A phenylalanine, set in a helix with lysine and arginine close by, was the landmark of our site on Peptidase M15A. The binder we began with was an 84-residue minibinder built around three helices. Nothing here was measured at the bench: every structure was computed, and every verdict on binding is a prediction.

Here was the target: MSKWDSDTKLSQNFKLKEFEKSFVAKRKNIDNCVHDKETFKNLERLCKNIVQPIRNHFKIPFSPNSAYRSITLNRYIGSSDTSQHVLGQAVDLEIPRVSNQDLFDYVKNELNFDQVILEYYDGVNPNSGWVHISYVSDKDNRNRAMTFDGTHYRIVED

And here was the starting binder: MTEEELREKLLFRIEQKAENAVELALKDGNVDVEKITDEAIENIKSGKFRGVDVESLLSEDIENEFKERVLDFVKWAIEELKKQ

Folding the sequences together gives this model.
């Protein structure tokens, strides 16, 4: 059971429940609710500094594909224990009618972020893959932009 | 990781991709279950997954199995979202 009301707002257009949502977790009866204050604060910062600005810029309603993942859910889907999703510091996004390249470019060029990764982008289909974005804090963000093609990460300069 | 394990992880990624499309379709009031299913698979087919070409993981029989499983997931997700 979450310590926060699921209708708790993280920002103008986003609620905590949208960042806890996982149909995989629901289908497998895995608890994916936030239970600690530090993770909640991380999600609040992520939402206010990344997700809400994206919503304001593109003016298209959306919810995260994946955001917070409990350690149990994260292990179930085969992701690393060190994933920033486990800390409430990362979100995977796709926005209807916005290419993943355009979303990546906006974040890279206009926001303060820890990592932005164009994941599994094939370079041809504008809807392939998704955009992974993390936020730590104004002080600790690396502002590292990368692509991941399924095998290799590549740093994107500028 | 075995090829079968890799395929199951790929299926989870396809389901995550379909989930966003389901939410949008319900808000727009224009739900096309087969289109959502087909697009979720097509959006990852030309790429790689954990170093392996997705096309090499998805023979015709496996792709058809995945389409059935993703369609099942999409129908389930629609019903879950309607409960809100």
């Amino acid at each position: 059971m979450s310590k926060w009301d699921s209708d708790t707002k993280l920002s103008q257009n986003f609620k905590l429940k949208e960042f806890e949502k996982s149909f995989v977790a629901k289908r497998k009866n895995i608890d994916n609710c936030v239970h600690d204050k530090e993770t909640f604060k991380n999600l609040e910062r992520l939402c206010k500094n990344i997700v809400q600005p994206i919503r304001n810029h593109f003016k298209i309603p959306f919810s995260p594909n994946s955001a917070y993942r409990s350690i149990t859910l994260n292990r179930y889907i085969g992701s690393s224990d060190t994933s920033q999703h486990v800390l409430g510091q990362a979100v995977d996004l796709e926005i209807p009618r916005v290419s993943n390249q355009d979303l990546f470019d906006y974040v890279k060029n206009e926001l303060n972020f820890d990592q932005v990764i164009l994941e599994y982008y094939d370079g041809v289909n504008p809807n392939s893959g998704w955009v992974h974005i993390s936020y730590v804090s104004d002080k600790d963000n690396r502002n590292r932009a990368m692509t991941f093609d399924g095998t290799h990460y590549r740093i994107v300069e500028d | 990781m075995t090829e079968e394990e890799l395929r199951e992880k790929l299926l989870f990624r396809i389901e995550q991709k379909a989930e966003n499309a389901v939410e949008l379709a319900l808000k727009d009031g224009n739900v096309d279950v087969e289109k959502i299913t087909d697009e979720a698979i097509e959006n990852i087919k030309s790429g790689k997954f954990r170093g392996v070409d997705v096309e090499s993981l998805l023979s015709e029989d496996i792709e058809n199995e995945f389409k059935e499983r993703v369609l099942d997931f999409v129908k389930w997700a629609i019903e879950e979202l309607k409960k809100q």

That design could not be placed on the target with any certainty. Each candidate was made from, and compared with, the best design so far, which I'll call the parent.

We began with W76→K, in the binder's third helix. For binding to the target, it was predicted to be detrimental. A broad aromatic ring became a flexible, charged chain, but neither design docked reliably, so contacts could not tell us why.

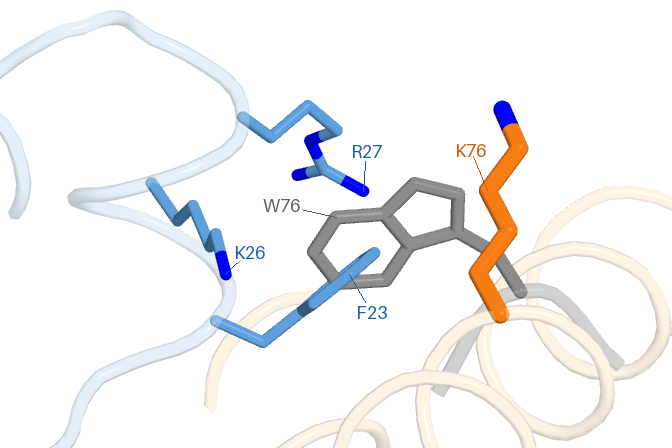
Binder change W76→K near target F23, K26 and R27, with the old side chain gray, the new one orange and target residues blue. Each close-up shows one of several predicted models, with close polar atoms joined by dashes; the text follows the consensus of the predictions, so the two can differ.

Next came F73→W, in the same helix. Judged against the parent, its modelled hold on the target was looser. The ring was larger, the placement still uncertain.

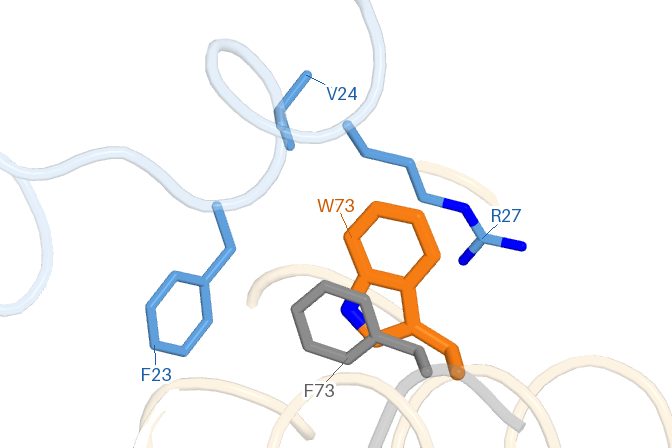
Binder change F73→W near target F23, V24 and R27.

Then F73→Y: a predicted regression from the parent. This added only a hydroxyl, and again there was no dependable complex to inspect. Neither aromatic substitute had matched phenylalanine.

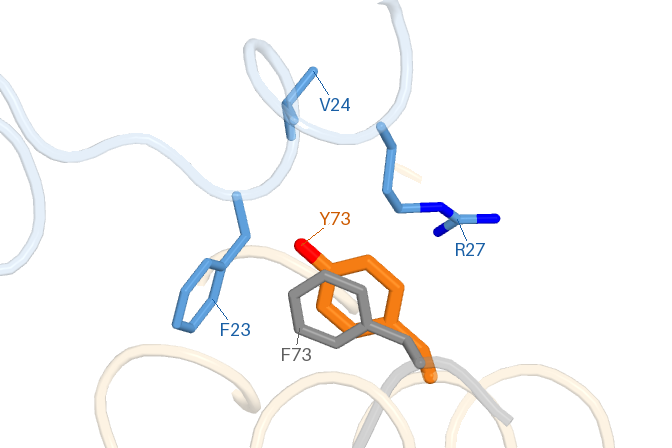
Binder change F73→Y near target F23, V24 and R27.

In a binder loop, G51→T gave what was probably the weaker binder, by prediction. Threonine restricts a backbone that glycine leaves free, though with the docking unresolved that explanation remained a guess.

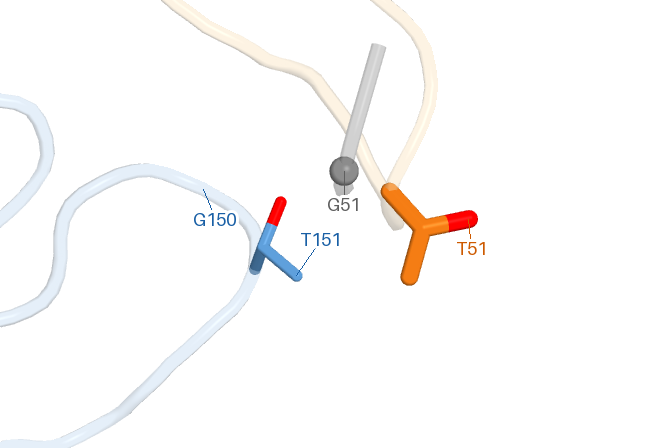
Binder change G51→T near target G150 and T151.

So, on to the first helix and E19→L: this candidate was computed to bind more weakly than the parent. Trading the acid for a hydrophobic side chain left the binder's position unsettled.

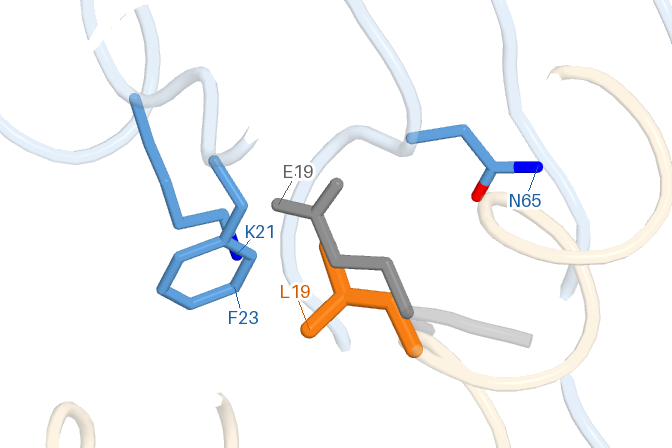
Binder change E19→L near target K21, F23 and N65.

At the same position we had E19→V, which the prediction flagged as probably far tighter than the parent. Now a credible complex appeared, with the valine resting against our landmark, target F23. Since leucine had not managed this, hydrophobicity alone was evidently insufficient; I would infer that valine's compact shape suited the space beside the ring. This candidate became the parent.

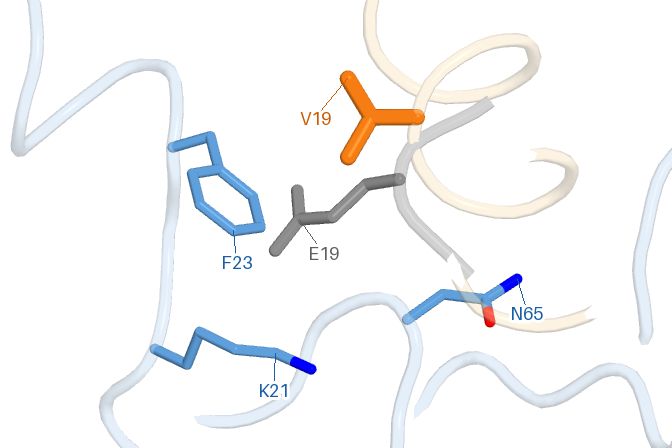
Binder change E19→V near target K21, F23 and N65.

Also in the first helix, F12→L was predicted to be beneficial. Leucine lay against target Y76 and I77, just as phenylalanine had. Elsewhere, binder R50 gained a hydrogen bond to the backbone of target I77 and contact with G78, while binder D72 lost its salt bridge to target R27. Perhaps the smaller side chain let the binder settle differently. We carried it forward.

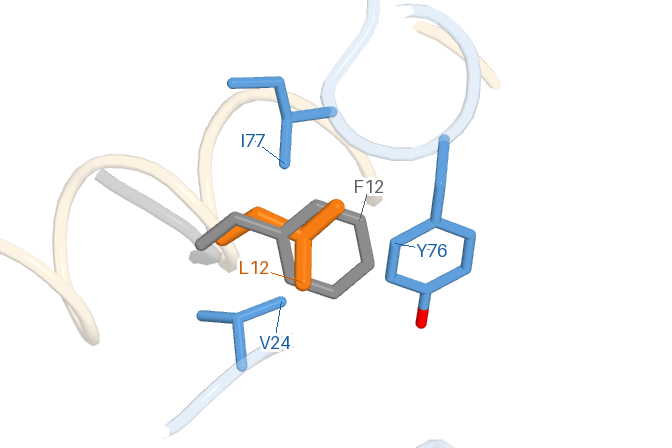
Binder change F12→L near target V24, Y76 and I77.

The next candidate combined L12→V, N20→T and L24→W, all in the first helix. Against the parent, its modelled hold was far firmer. Binder V12 met target V24 and Y76, letting go of I77. Binder T20 kept the asparagine's contact with target N65 and added a hydrogen bond to it. Binder W24 covered target E94 and P96, as leucine had, and reached I95 too, as a broad ring might. Binder Q16 also met target V24, and the bridge from binder D72 to target R27 returned, although one from binder D28 to target R97 went. No single change could claim the credit, and all three entered the parent.

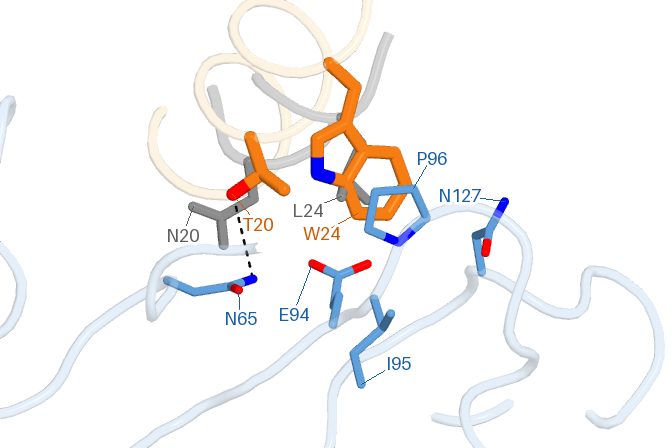
Binder changes L24→W and N20→T near target N65, E94, I95, P96 and N127.

Then the reversal, V19→E: a computed step back from the parent. The glutamate still touched target F23, and added a hydrogen bond to its backbone and a salt bridge to target K21. Binder V12 picked up target I77, while binder Q16 lost target V24. Notice that more polar contacts did not mean a better design. Plausibly they failed to repay the cost of stripping water from a charge beside an aromatic ring. Valine stayed.

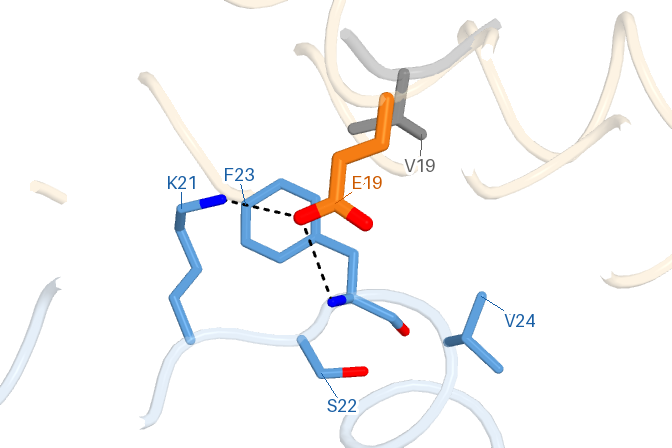
Binder change V19→E near target K21, S22, F23 and V24.

Q16→E, K27→F and R50→Y came together, and versus the parent this was predicted to be the weaker binder. Binder E16 kept the contact with target V24. Binder K27 had only grazed target P61, and phenylalanine found no lasting partner. In the loop, binder Y50 kept the hydrogen bond to the backbone of target G78, but lost the snug contact with that glycine and the backbone pairing with target G150. Those losses might have mattered, but the blame could not be divided, and none of the changes was kept.

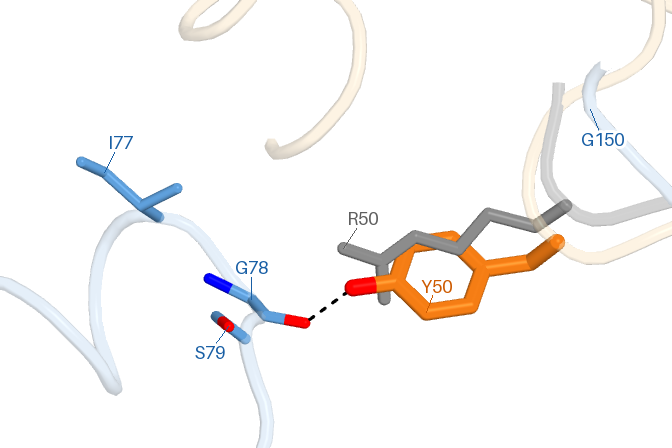
Binder change R50→Y near target I77, G78, S79 and G150.

So, next door in that loop, F49→Q versus the parent: they were computed to bind about the same. Both side chains only brushed target Y120 and G150, which may be why the ring was dispensable. Binder R50 lost its close fit against target G78, and the parent stood.

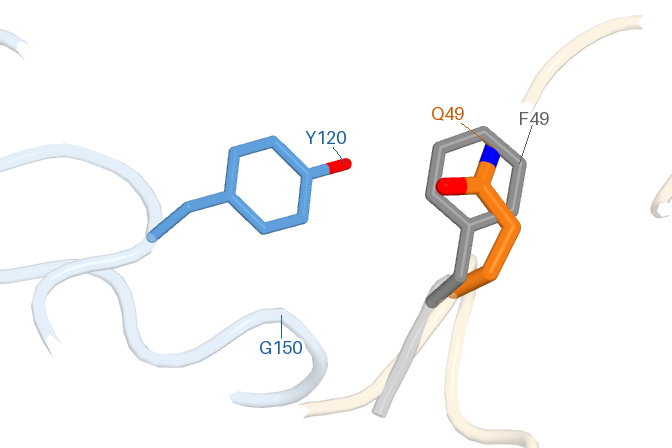
Binder change F49→Q near target Y120 and G150.

In the second helix, I44→F was flagged as probably tighter than the parent in the model. Isoleucine had made no consistent contact, whereas phenylalanine reached target Y120 and W130, apparently filling out an aromatic cluster. Binder R13 left target W130 and came near the like charge of target R69, while binder K17 gained target S128 and binder V12 gained target I77. This became the parent.

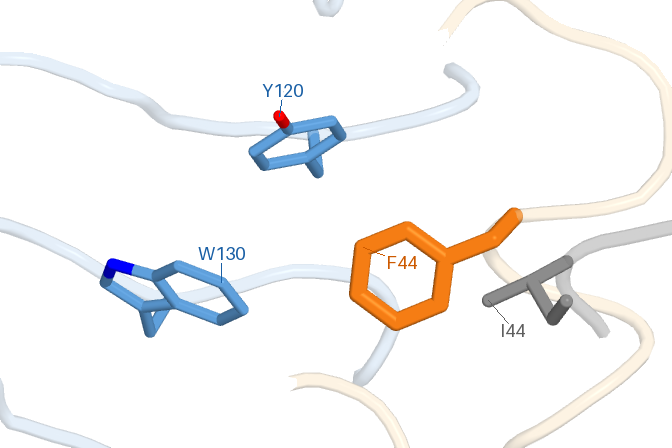
Binder change I44→F near target Y120 and W130.

Back in the third helix, A77→S was neutral for predicted binding. Alanine had nestled against target F23; serine scarcely reached it, and binder Q16 lost target V24. Those small losses seemed tolerable, but nothing was gained, so alanine remained.

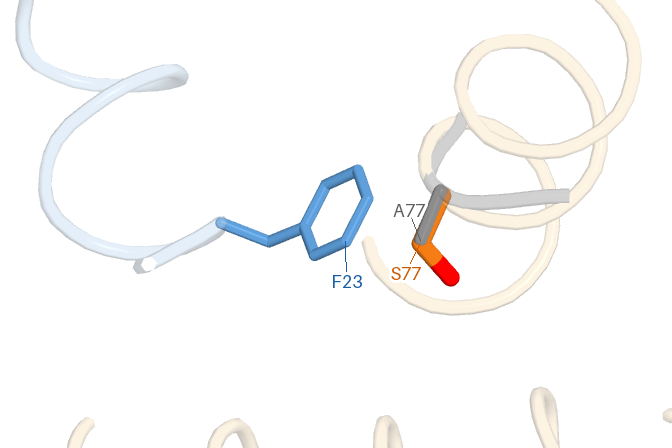
Binder change A77→S near target F23.

With V12→E, the modelled hold on the target was far looser than the parent's. Valine had sat among target V24, Y76 and I77. Glutamate kept only Y76, adding a hydrogen bond to it, and binder E80 lost contact with target F23. The likely lesson was that this nonpolar patch accepted a charge poorly. We kept the parent.

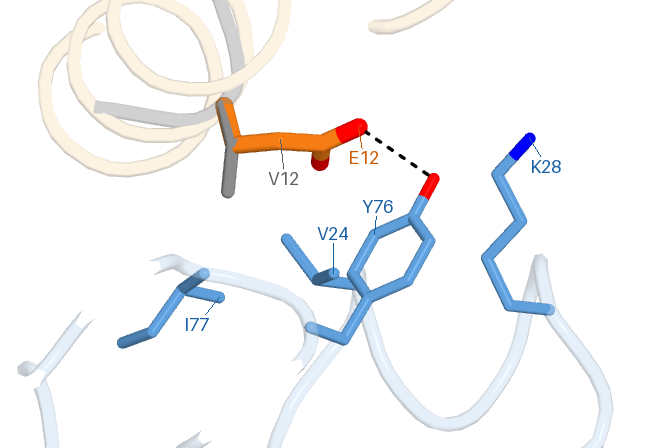
Binder change V12→E near target V24, K28, Y76 and I77.

Then N43→L, in the second helix: essentially no predicted difference from the parent. Asparagine had hydrogen-bonded to the backbones of target Y120 and G129. Leucine gave up those bonds, kept target S128 and added N125. Binder R13 regained target W130, and binder K17 lost target S128. The trades seemed to cancel, and asparagine stayed.

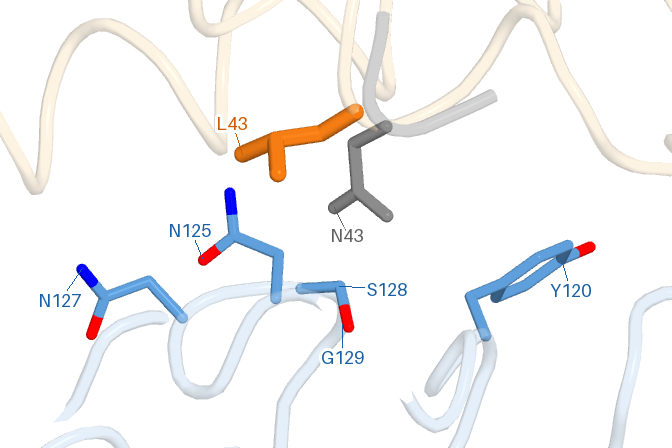
Binder change N43→L near target Y120, N125, N127, S128 and G129.

That left the I44→F candidate as the best overall. It carried F12→V, E19→V, N20→T, L24→W and I44→F, had a confidently modelled interface, and was predicted to bind far better than the start.

Its sequence was: MTEEELREKLLVRIEQKAVTAVEWALKDGNVDVEKITDEAIENFKSGKFRGVDVESLLSEDIENEFKERVLDFVKWAIEELKKQ

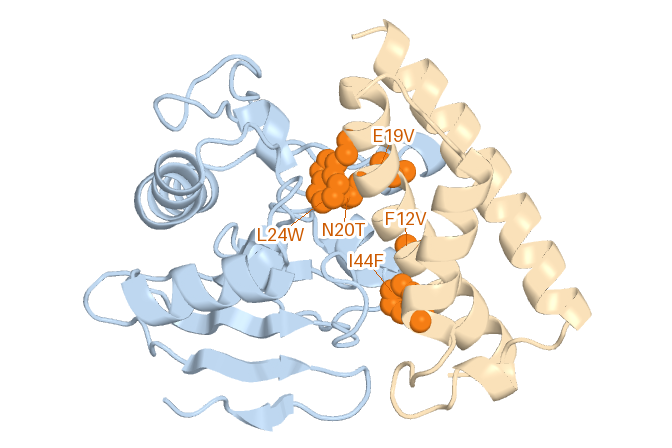
The whole final complex, with the target pale blue, the binder pale orange and side chains that differ from the start as orange spheres.

So what did this target want? The predictions favored a largely nonpolar surround for target F23, supplied by binder V19, F73, W76, A77 and L81, with compact valine preferred at 19. They favored a modest aliphatic side chain at binder 12, against target V24, Y76 and I77, and an aromatic at binder 44, against target Y120 and W130. Binder T20 at target N65 and binder W24 over target E94 to P96 were supported only as a package with V12.

Polar contacts completed the modelled interface. Binder K17, E23, D72 and E80 formed salt bridges to target E94, K21, R27 and K26 respectively, and the backbones of binder R50 and G51 paired with target G150. Binder positions 43, 49 and 77 tolerated the substitutions tried.

The predictions argued against glutamate at binder 12 or 19, even when it made new hydrogen bonds, and against the combination of E16, F27 and Y50. More tentatively, since these were tried before the binder had docked convincingly, they disfavored leucine at 19, threonine at 51, larger aromatics at 73 and lysine at 76.